The target is a DUF721 domain-containing protein from Saprospiraceae.

Target sequence: MQGDNNRPLKEWLQVFAQSPQLRAKLYQTRIEKMWVELMGPVISGYTQRIKLDGHVLLLFIESSSLKSELTIMKENIRTLVNERLGEDFVTEVRVL

Starting nanobody, numbered sequentially rather than by an antibody scheme: EVQLVESGGGLVQAGGSLRLSCVASGITDPLRLMAWYRQPPGNERDWVATIVGDLIDYADSVKGRFTVSRDNAKNTLYLQMNSLEPEDTATYYCWDLMNMIWGQGTLVTVSS

Here is the predicted structure of the unmutated complex.
Amino acid sequence: MQGDNNRPLKEWLQVFAQSPQLRAKLYQTRIEKMWVELMGPVISGYTQRIKLDGHVLLLFIESSSLKSELTIMKENIRTLVNERLGEDFVTEVRVL
Amino acid sequence: EVQLVESGGGLVQAGGSLRLSCVASGITDPLRLMAWYRQPPGNERDWVATIVGDLIDYADSVKGRFTVSRDNAKNTLYLQMNSLEPEDTATYYCWDLMNMIWGQGTLVTVSS
């Protein structure tokens, strides 16, 4: 009858996923975690900020050389992120 | 067609060394963002190291013992593994983000 601690949390996550603003924040958090898992702490440390503005993923990179490398790989990053999200949500990646 | 082929795995005693190779074929600049991962028996795949241009990062568990290098002329990424421990036993995979492909893996077994 009761999985009270887990059941309310699951229900709140489902509500968050249906809210446009909360869904964007949830996806942004998942992308941030994925970024660290893929890049490691040093490369992630050059990433000042990850922002999901609508369907545009903004990567704020504090290194000119890393920025150049990631700009070349924008489409690959978009595809990888969408695979991890489970849908084609991100339509554009900008490296700033 | 892009392919990654790992090699150099095998059985080694604790304290020993191995050098793994990952040869990329079918592309002209395959080594921009590459990574090594490993999958211990019965466990999930763990990150080992990433290389982006001149930047290299390592998992804490291998830092100081493992070294990544590359030879762009041969389109080959290397993982030099020193001071191997039984906990390093795993299938090692290379990953190419740019082409979104994994290699087939090479098994490393470290015995006591």

All structures and binding effects here are computed predictions, not experimental measurements.

Trial 1 applies R32H/V52I/G53N to the starting nanobody, our first reference, and is predicted to diminish binding sharply. In the reference, binder Arg32 in CDR1 forms a salt bridge with target Glu69. In CDR2, binder Val52 rests against target Ile43, Leu66 and Glu69, while binder Gly53 grazes that same glutamate. The variant has no reliable pose. A mostly neutral histidine could lose the salt bridge, but the three changes cannot be judged separately.

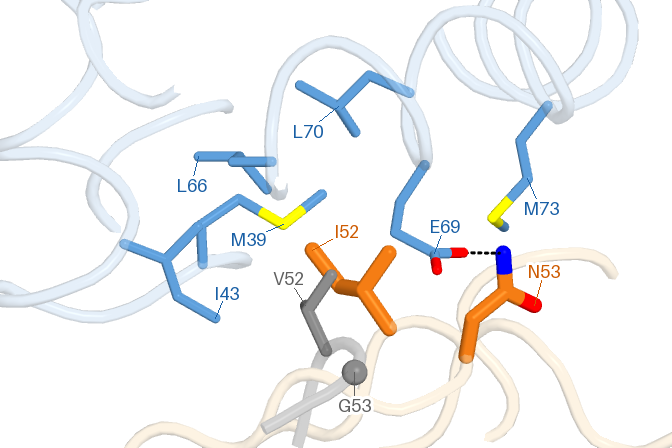
V52I and G53N near target Ile43, Leu66 and Glu69, with old side chains gray, new ones orange and target residues blue. In every panel, a dashed line is a polar contact in that particular model; some don't hold up in repeat predictions, and the text doesn't count them.

Trial 2, L33M/D57H/M100K, leaves predicted binding about the same. The pose shifts, and binder Met33 keeps target Met73 while exchanging Met39 for Glu69 and Leu70. Binder His57 reaches target Tyr46 but lacks the aspartate's hydrogen bond to the backbone of target Val42. Binder Lys100 gives up target Thr79 and bonds to the backbone of target Leu38. Gains and losses may cancel, and the reference stays.

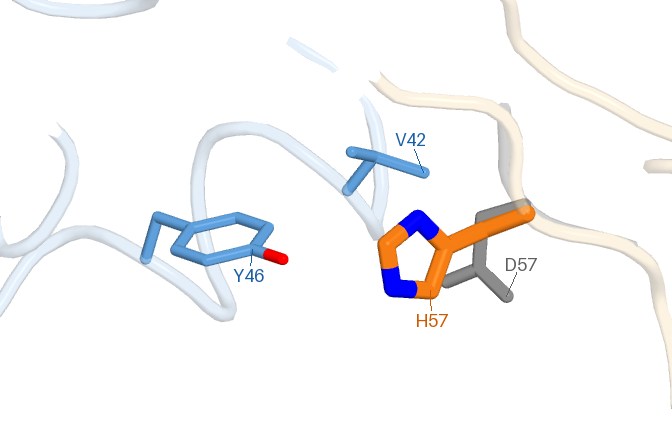
D57H beside target Val42 and Tyr46, with the old binder laid onto the new pose.

With D57N/L97R/N99T, trial 3 is far less likely to bind, by the model. Binder Asp57 normally lies against target Gly40 and Val42. In CDR3, binder Leu97 and Asn99 brush target Asn76, and the leucine also skims target Met39 and Leu80. A charged arginine may suit those greasy neighbors poorly, although no dependable pose emerges to support this.

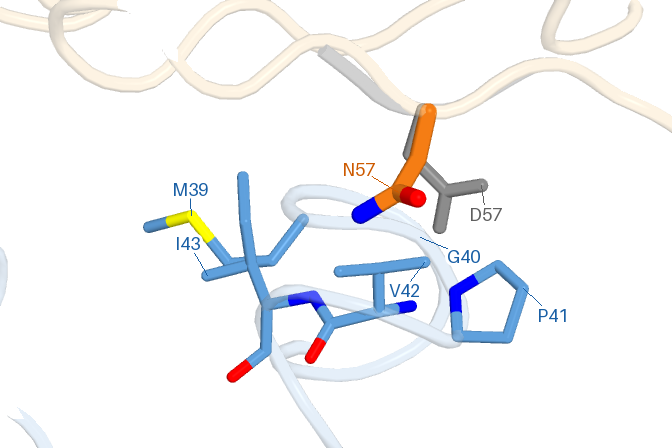
D57N overlaid on the reference pose, near target Gly40, Pro41 and Val42.

Trial 4 makes the single change V52E, which is predicted to diminish binding greatly. The nanobody can no longer be placed with confidence. The valine's surroundings suggest why: glutamate would bring a charge against hydrophobic target Ile43 and Leu66, right beside the like charge of target Glu69.

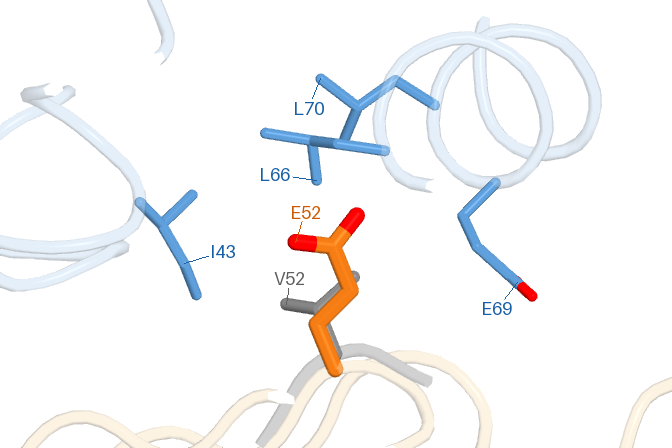
V52E overlaid on the reference pose, among target Ile43, Leu66 and Glu69.

In trial 5, R32L/L33F/T50I makes the nanobody much less likely to bind, by the model. Leucine cannot keep binder Arg32's salt bridge, and isoleucine lacks the hydroxyl of binder Thr50, which hydrogen-bonds to the backbone of target Leu38. Phenylalanine may also crowd target Met39 and Met73, where binder Leu33 sits. With the new pose uncertain, any of these could be responsible.

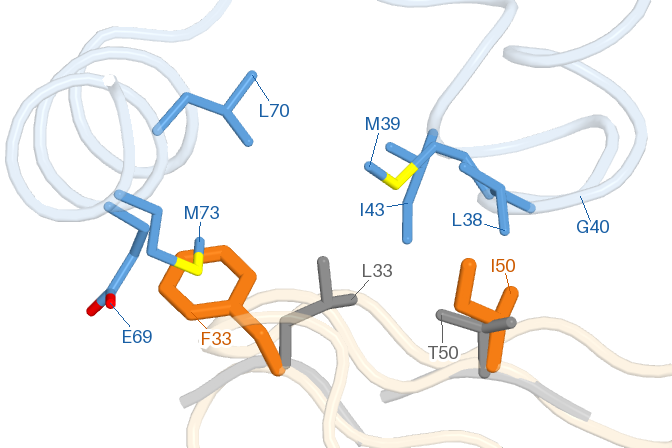
T50I and L33F overlaid on the reference pose, near target Leu38, Met39 and Met73.

Trial 6 combines L33F/G53I/M100I and is predicted to diminish binding severely. Again there is no trustworthy pose. Binder positions 33 and 53 both gain bulk, while a branched side chain replaces flexible binder Met100 against target Thr79 and Leu80. L33F now appears in two poor variants, but its companions prevent us from blaming it alone.

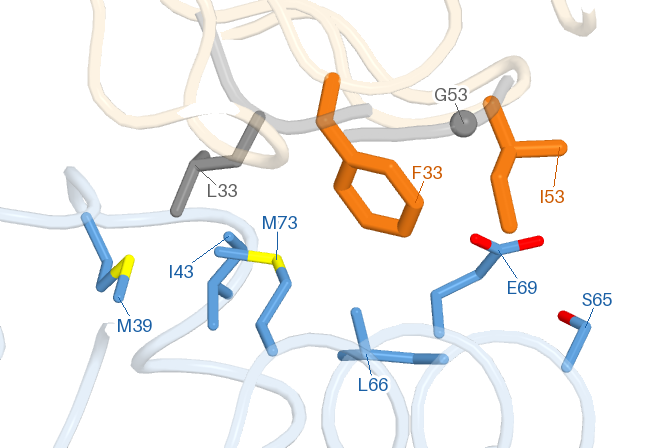
L33F and G53I with target Met39, Ser65, Glu69 and Met73.

Trial 7, D57W, is predicted to boost binding. Binder Trp57 gives up the aspartate's contact with target Gly40 and its bond to the target Val42 backbone. Instead it lies against target Val42 and Tyr46 and hydrogen-bonds to the tyrosine. The pose shifts, bringing binder Trp47 and Thr50 onto target Val42 too. Covering this hydrophobic patch plausibly outweighs the losses, and the variant becomes the reference.

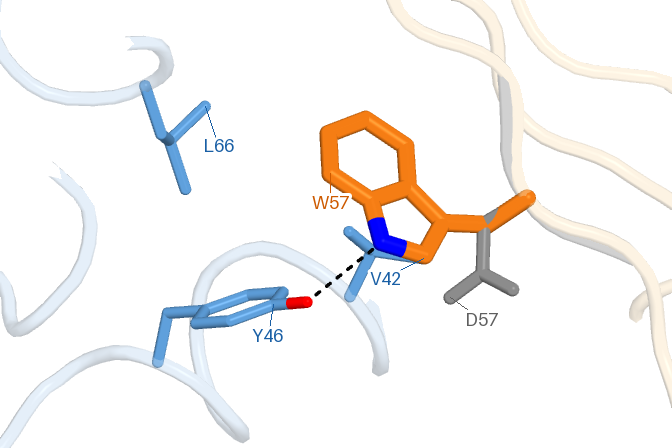
D57W with target Val42, Tyr46 and Leu66, the old binder laid onto the new pose.

After I56T in trial 8, the nanobody is about as likely to bind as before, by the model. Neither isoleucine nor threonine at this CDR2 position keeps a lasting contact with the target, which fits the neutral result. The change is not kept.

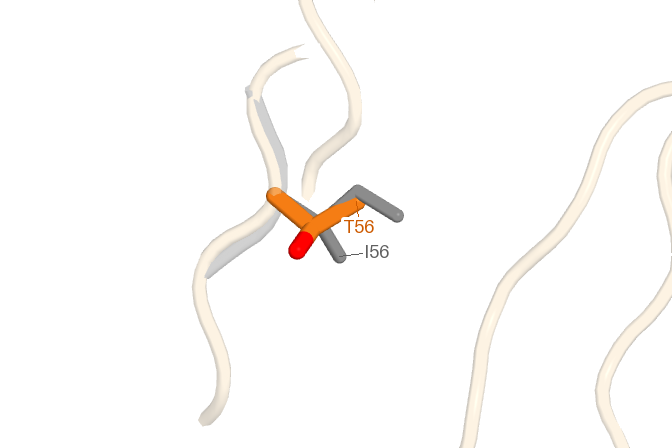
I56T, with no target residue close enough to be drawn.

Trial 9 introduces D29G/P30R/W57S, and the result is more likely to bind, by the model. Binder Ser57 loses the tryptophan's hold on target Tyr46 but nestles against target Gly40 and Ile43, hydrogen-bonding to the target backbone at Met39, Val42 and Ile43. A small hydroxyl side chain seems well suited to this turn between helices. As the pose shifts, binder Thr50 bonds to the backbone of target Leu38. Binder positions 29 and 30 have no persistent contact before or after, though indirect contributions remain possible. All three changes enter the reference.

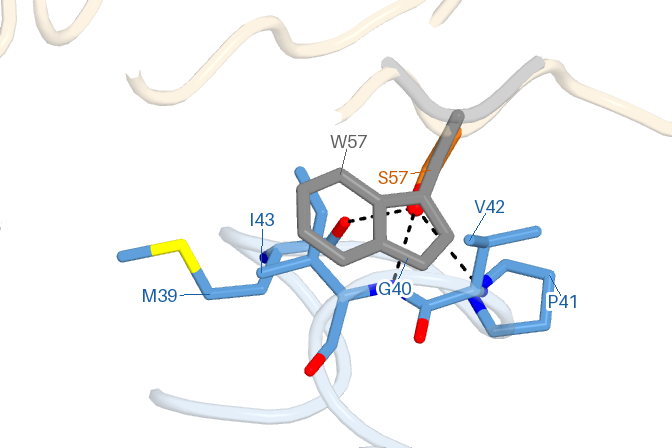
W57S beside target Met39 through Ile43, with the old binder laid onto the new pose.

L55M, in trial 10, is predicted to diminish binding strongly. Binder Leu55 fits against target Ile43, Tyr46 and Leu66, whereas methionine only skims target Val42 and Leu66. The pose moves, and binder Thr50 loses its bond to the target backbone. Both side chains are hydrophobic, so leucine's branched shape probably matters here.

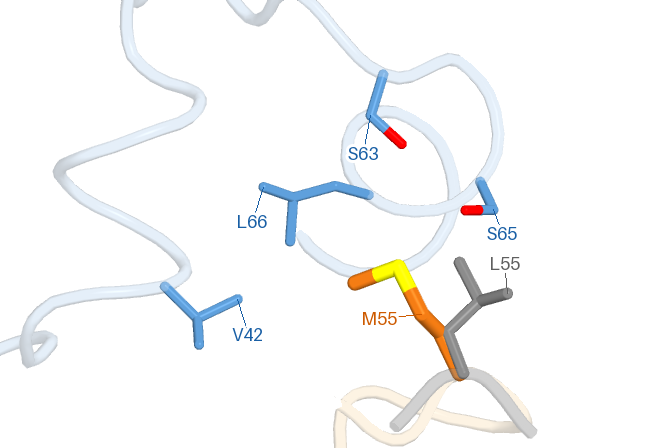
L55M near target Val42, Ser65 and Leu66, with the old binder laid onto the new pose.

Trial 11 tries I56T on the present reference, where it is predicted to boost binding. Either residue makes only glancing contact with target Val42 and Ile43, so local contacts do not explain the gain. Elsewhere, binder Arg30 gains a salt bridge to target Glu69, binder Arg32 meets target Ile72, and binder Trp47 bonds to the backbone of target Leu38, while some other packing is lost. Thr56 is carried forward in the binder. Comparison with trial 8 suggests that a change's effect depends on the sequence around it.

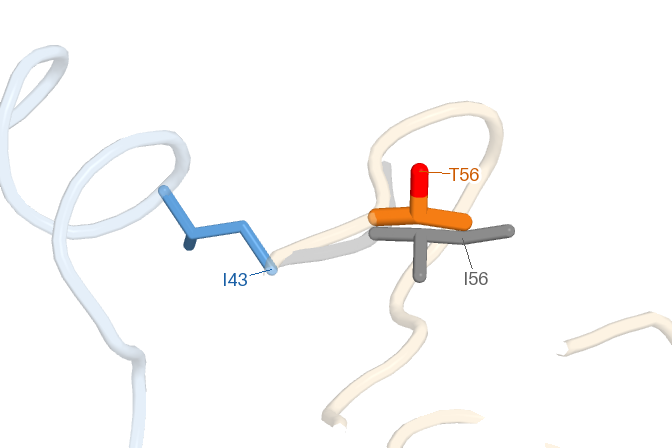
I56T beside target Ile43.

In trial 12, S57D leaves the nanobody far less likely to bind, by the model. Binder Ser57 now bonds to the target backbone at Met39 and Val42, and aspartate keeps only the second bond, despite touching more of the turn. Binder Trp47 also loses its bond to target Leu38. The larger, charged group may fit this backbone site less well.

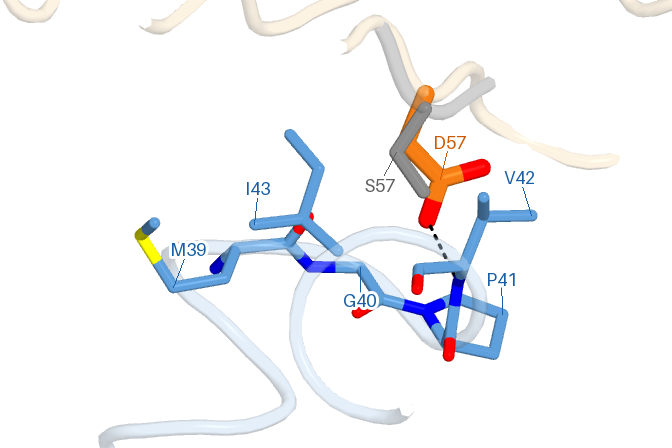
S57D with target Met39, Gly40, Pro41, Val42 and Ile43.

Trial 13, T50L/T56V/S57T, is predicted to diminish binding steeply. No convincing pose is found. Binder positions 50 and 56 lose their hydroxyls, the former where it bonds to target Leu38. Binder position 57 keeps one but adds a methyl group that might crowd the target's turn. The individual costs are unknown.

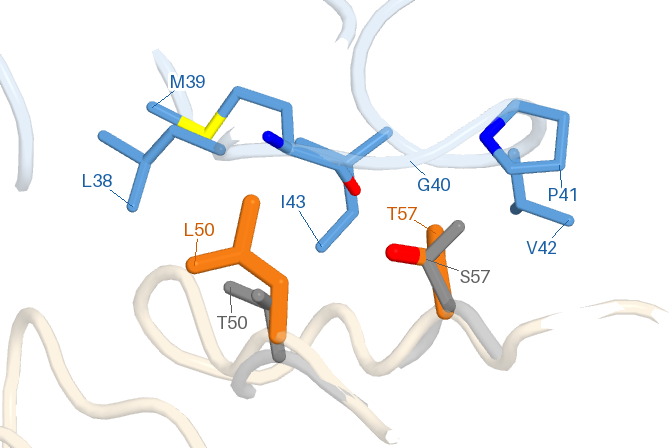
S57T and T50L overlaid on the reference pose, near target Leu38 through Ile43.

Trial 14 tests G53A, with little effect on predicted binding. Binder Gly53 just reaches target Glu69, while alanine rests on target Ser65. There seems to be room for a methyl group but little reward for it, so glycine stays.

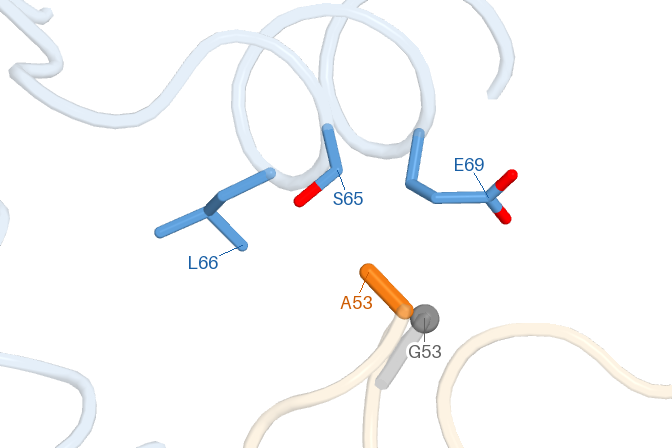
G53A near target Ser65, Leu66 and Glu69.

By the model, S57G in trial 15 makes binding much less likely. Glycine loses the serine's bonds to the target backbone at Met39 and Val42, retaining only a faint contact with the valine. The pose shifts, and binder Trp47 loses its bond to target Leu38. Together with trial 12, this suggests that serine's value lies in a well-placed hydroxyl, and that smallness alone is insufficient.

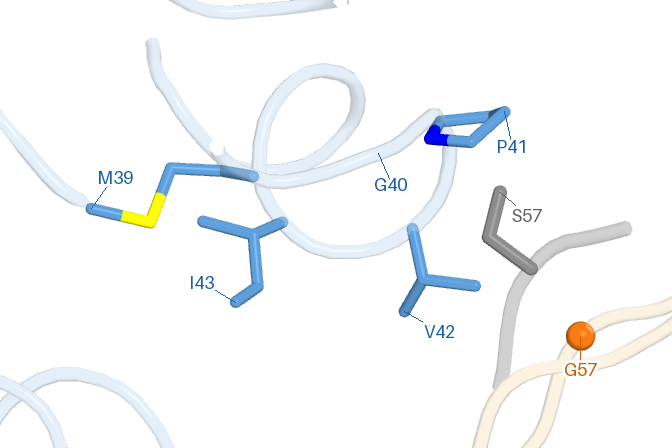
S57G beside target Met39, Gly40 and Val42.

Trial 16 makes the change L33I and is predicted to diminish binding. Both isomers touch target Met39 and Met73, so their partners do not account for the difference. However, binder Trp47 loses its bond to target Leu38, and binder Leu97 leaves target Asn76, despite new packing elsewhere. Branching nearer the backbone may disturb the surrounding fit.

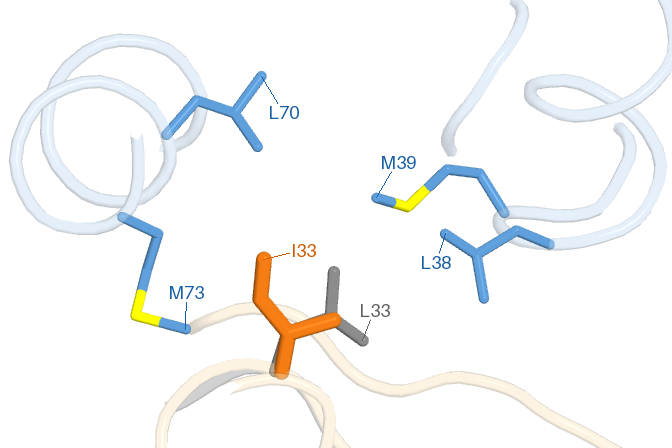
L33I among target Leu38, Met39, Leu70 and Met73.

The variant in trial 17, L33P/V52A/Y58F, is less likely to bind, by the model. Binder Pro33 touches target Glu69 instead of the two methionines, binder Ala52 retains only target Ile43, and binder Phe58 loses a light contact with target Pro41. Both arginine salt bridges to target Glu69 disappear as well. New hydrogen bonds from the binder's CDR2 backbone apparently fail to compensate.

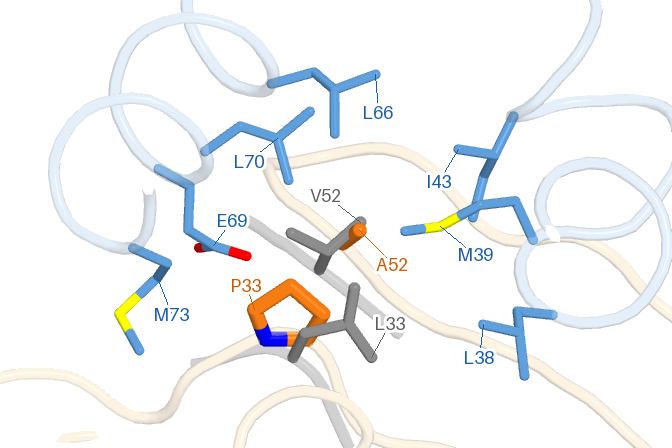
V52A and L33P with target Met39, Ile43, Glu69 and Met73.

Trial 18, G53R, neither boosts nor diminishes predicted binding appreciably, and the reference stays. Arginine turns a marginal contact with target Glu69 into packing and a salt bridge. Binder Arg30 and Arg32 already pair with that glutamate, so a third positive charge may have little to add.

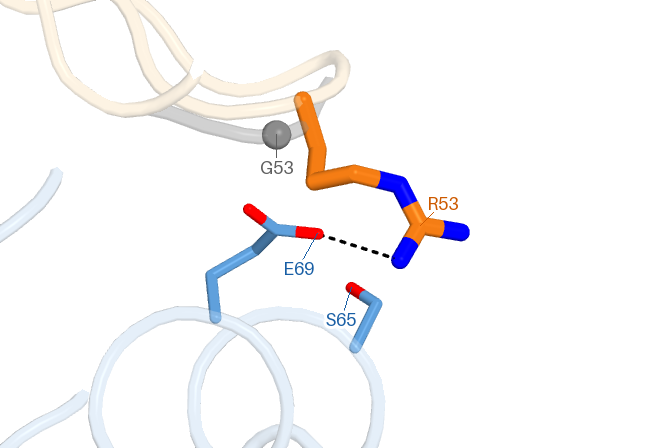
G53R beside target Ser65 and Glu69.

With N99Y in trial 19, predicted binding is essentially unchanged. Neither side chain at this CDR3 position engages the target consistently, so the ring presumably finds nothing useful to cover. The change is dropped.

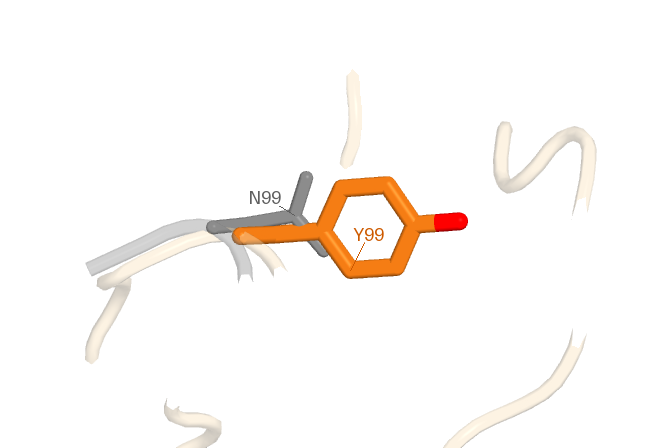
N99Y, with no target residue near enough to be shown.

The best design overall is the reference from trial 11, which carries D29G/P30R/I56T/D57S relative to the start. It is far more likely to bind than the starting nanobody, by the model, and its interface is predicted with confidence.

Final sequence: EVQLVESGGGLVQAGGSLRLSCVASGITGRLRLMAWYRQPPGNERDWVATIVGDLTSYADSVKGRFTVSRDNAKNTLYLQMNSLEPEDTATYYCWDLMNMIWGQGTLVTVSS

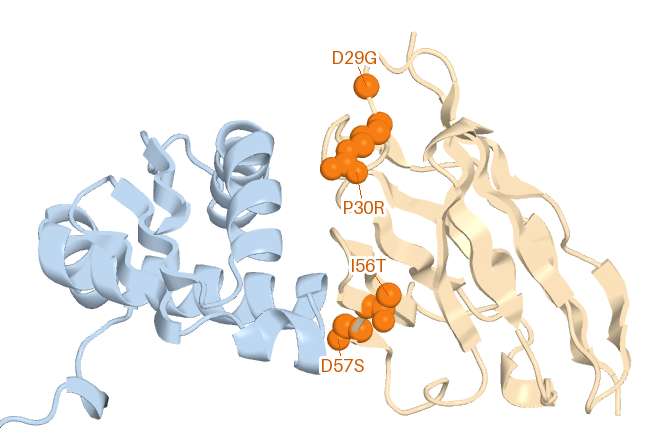
The whole final complex, with the target pale blue, the binder pale orange and side chains that differ from the start as orange spheres.

For this target, the predictions favor hydrogen bonds to the backbone around its turn, flanked by closely fitted hydrophobic side chains. Binder Ser57 bonds to target Met39 and Val42, while binder Trp47 and Thr50 bond to target Leu38. At binder position 57, tryptophan also improves on aspartate, through a different pose, but serine belongs to the best combination, helped perhaps indirectly by binder Thr56.

The favored hydrophobic residues are binder Leu33 against target Met39 and Met73, and binder Val52 and Leu55 against target Ile43 and Leu66. In CDR3, binder Trp95, Leu97, Met98 and Met100 together cover target Leu38, Met73, Asn76, Thr79 and Leu80, although none is tested alone. Binder Arg30 and Arg32 supply positive charge for target Glu69.

The predictions argue against a negative charge at binder position 52, aspartate or glycine in place of binder Ser57, and even the conservative swaps L33I and L55M. Larger side chains tried alone at binder positions 53 and 99 bring no predicted benefit.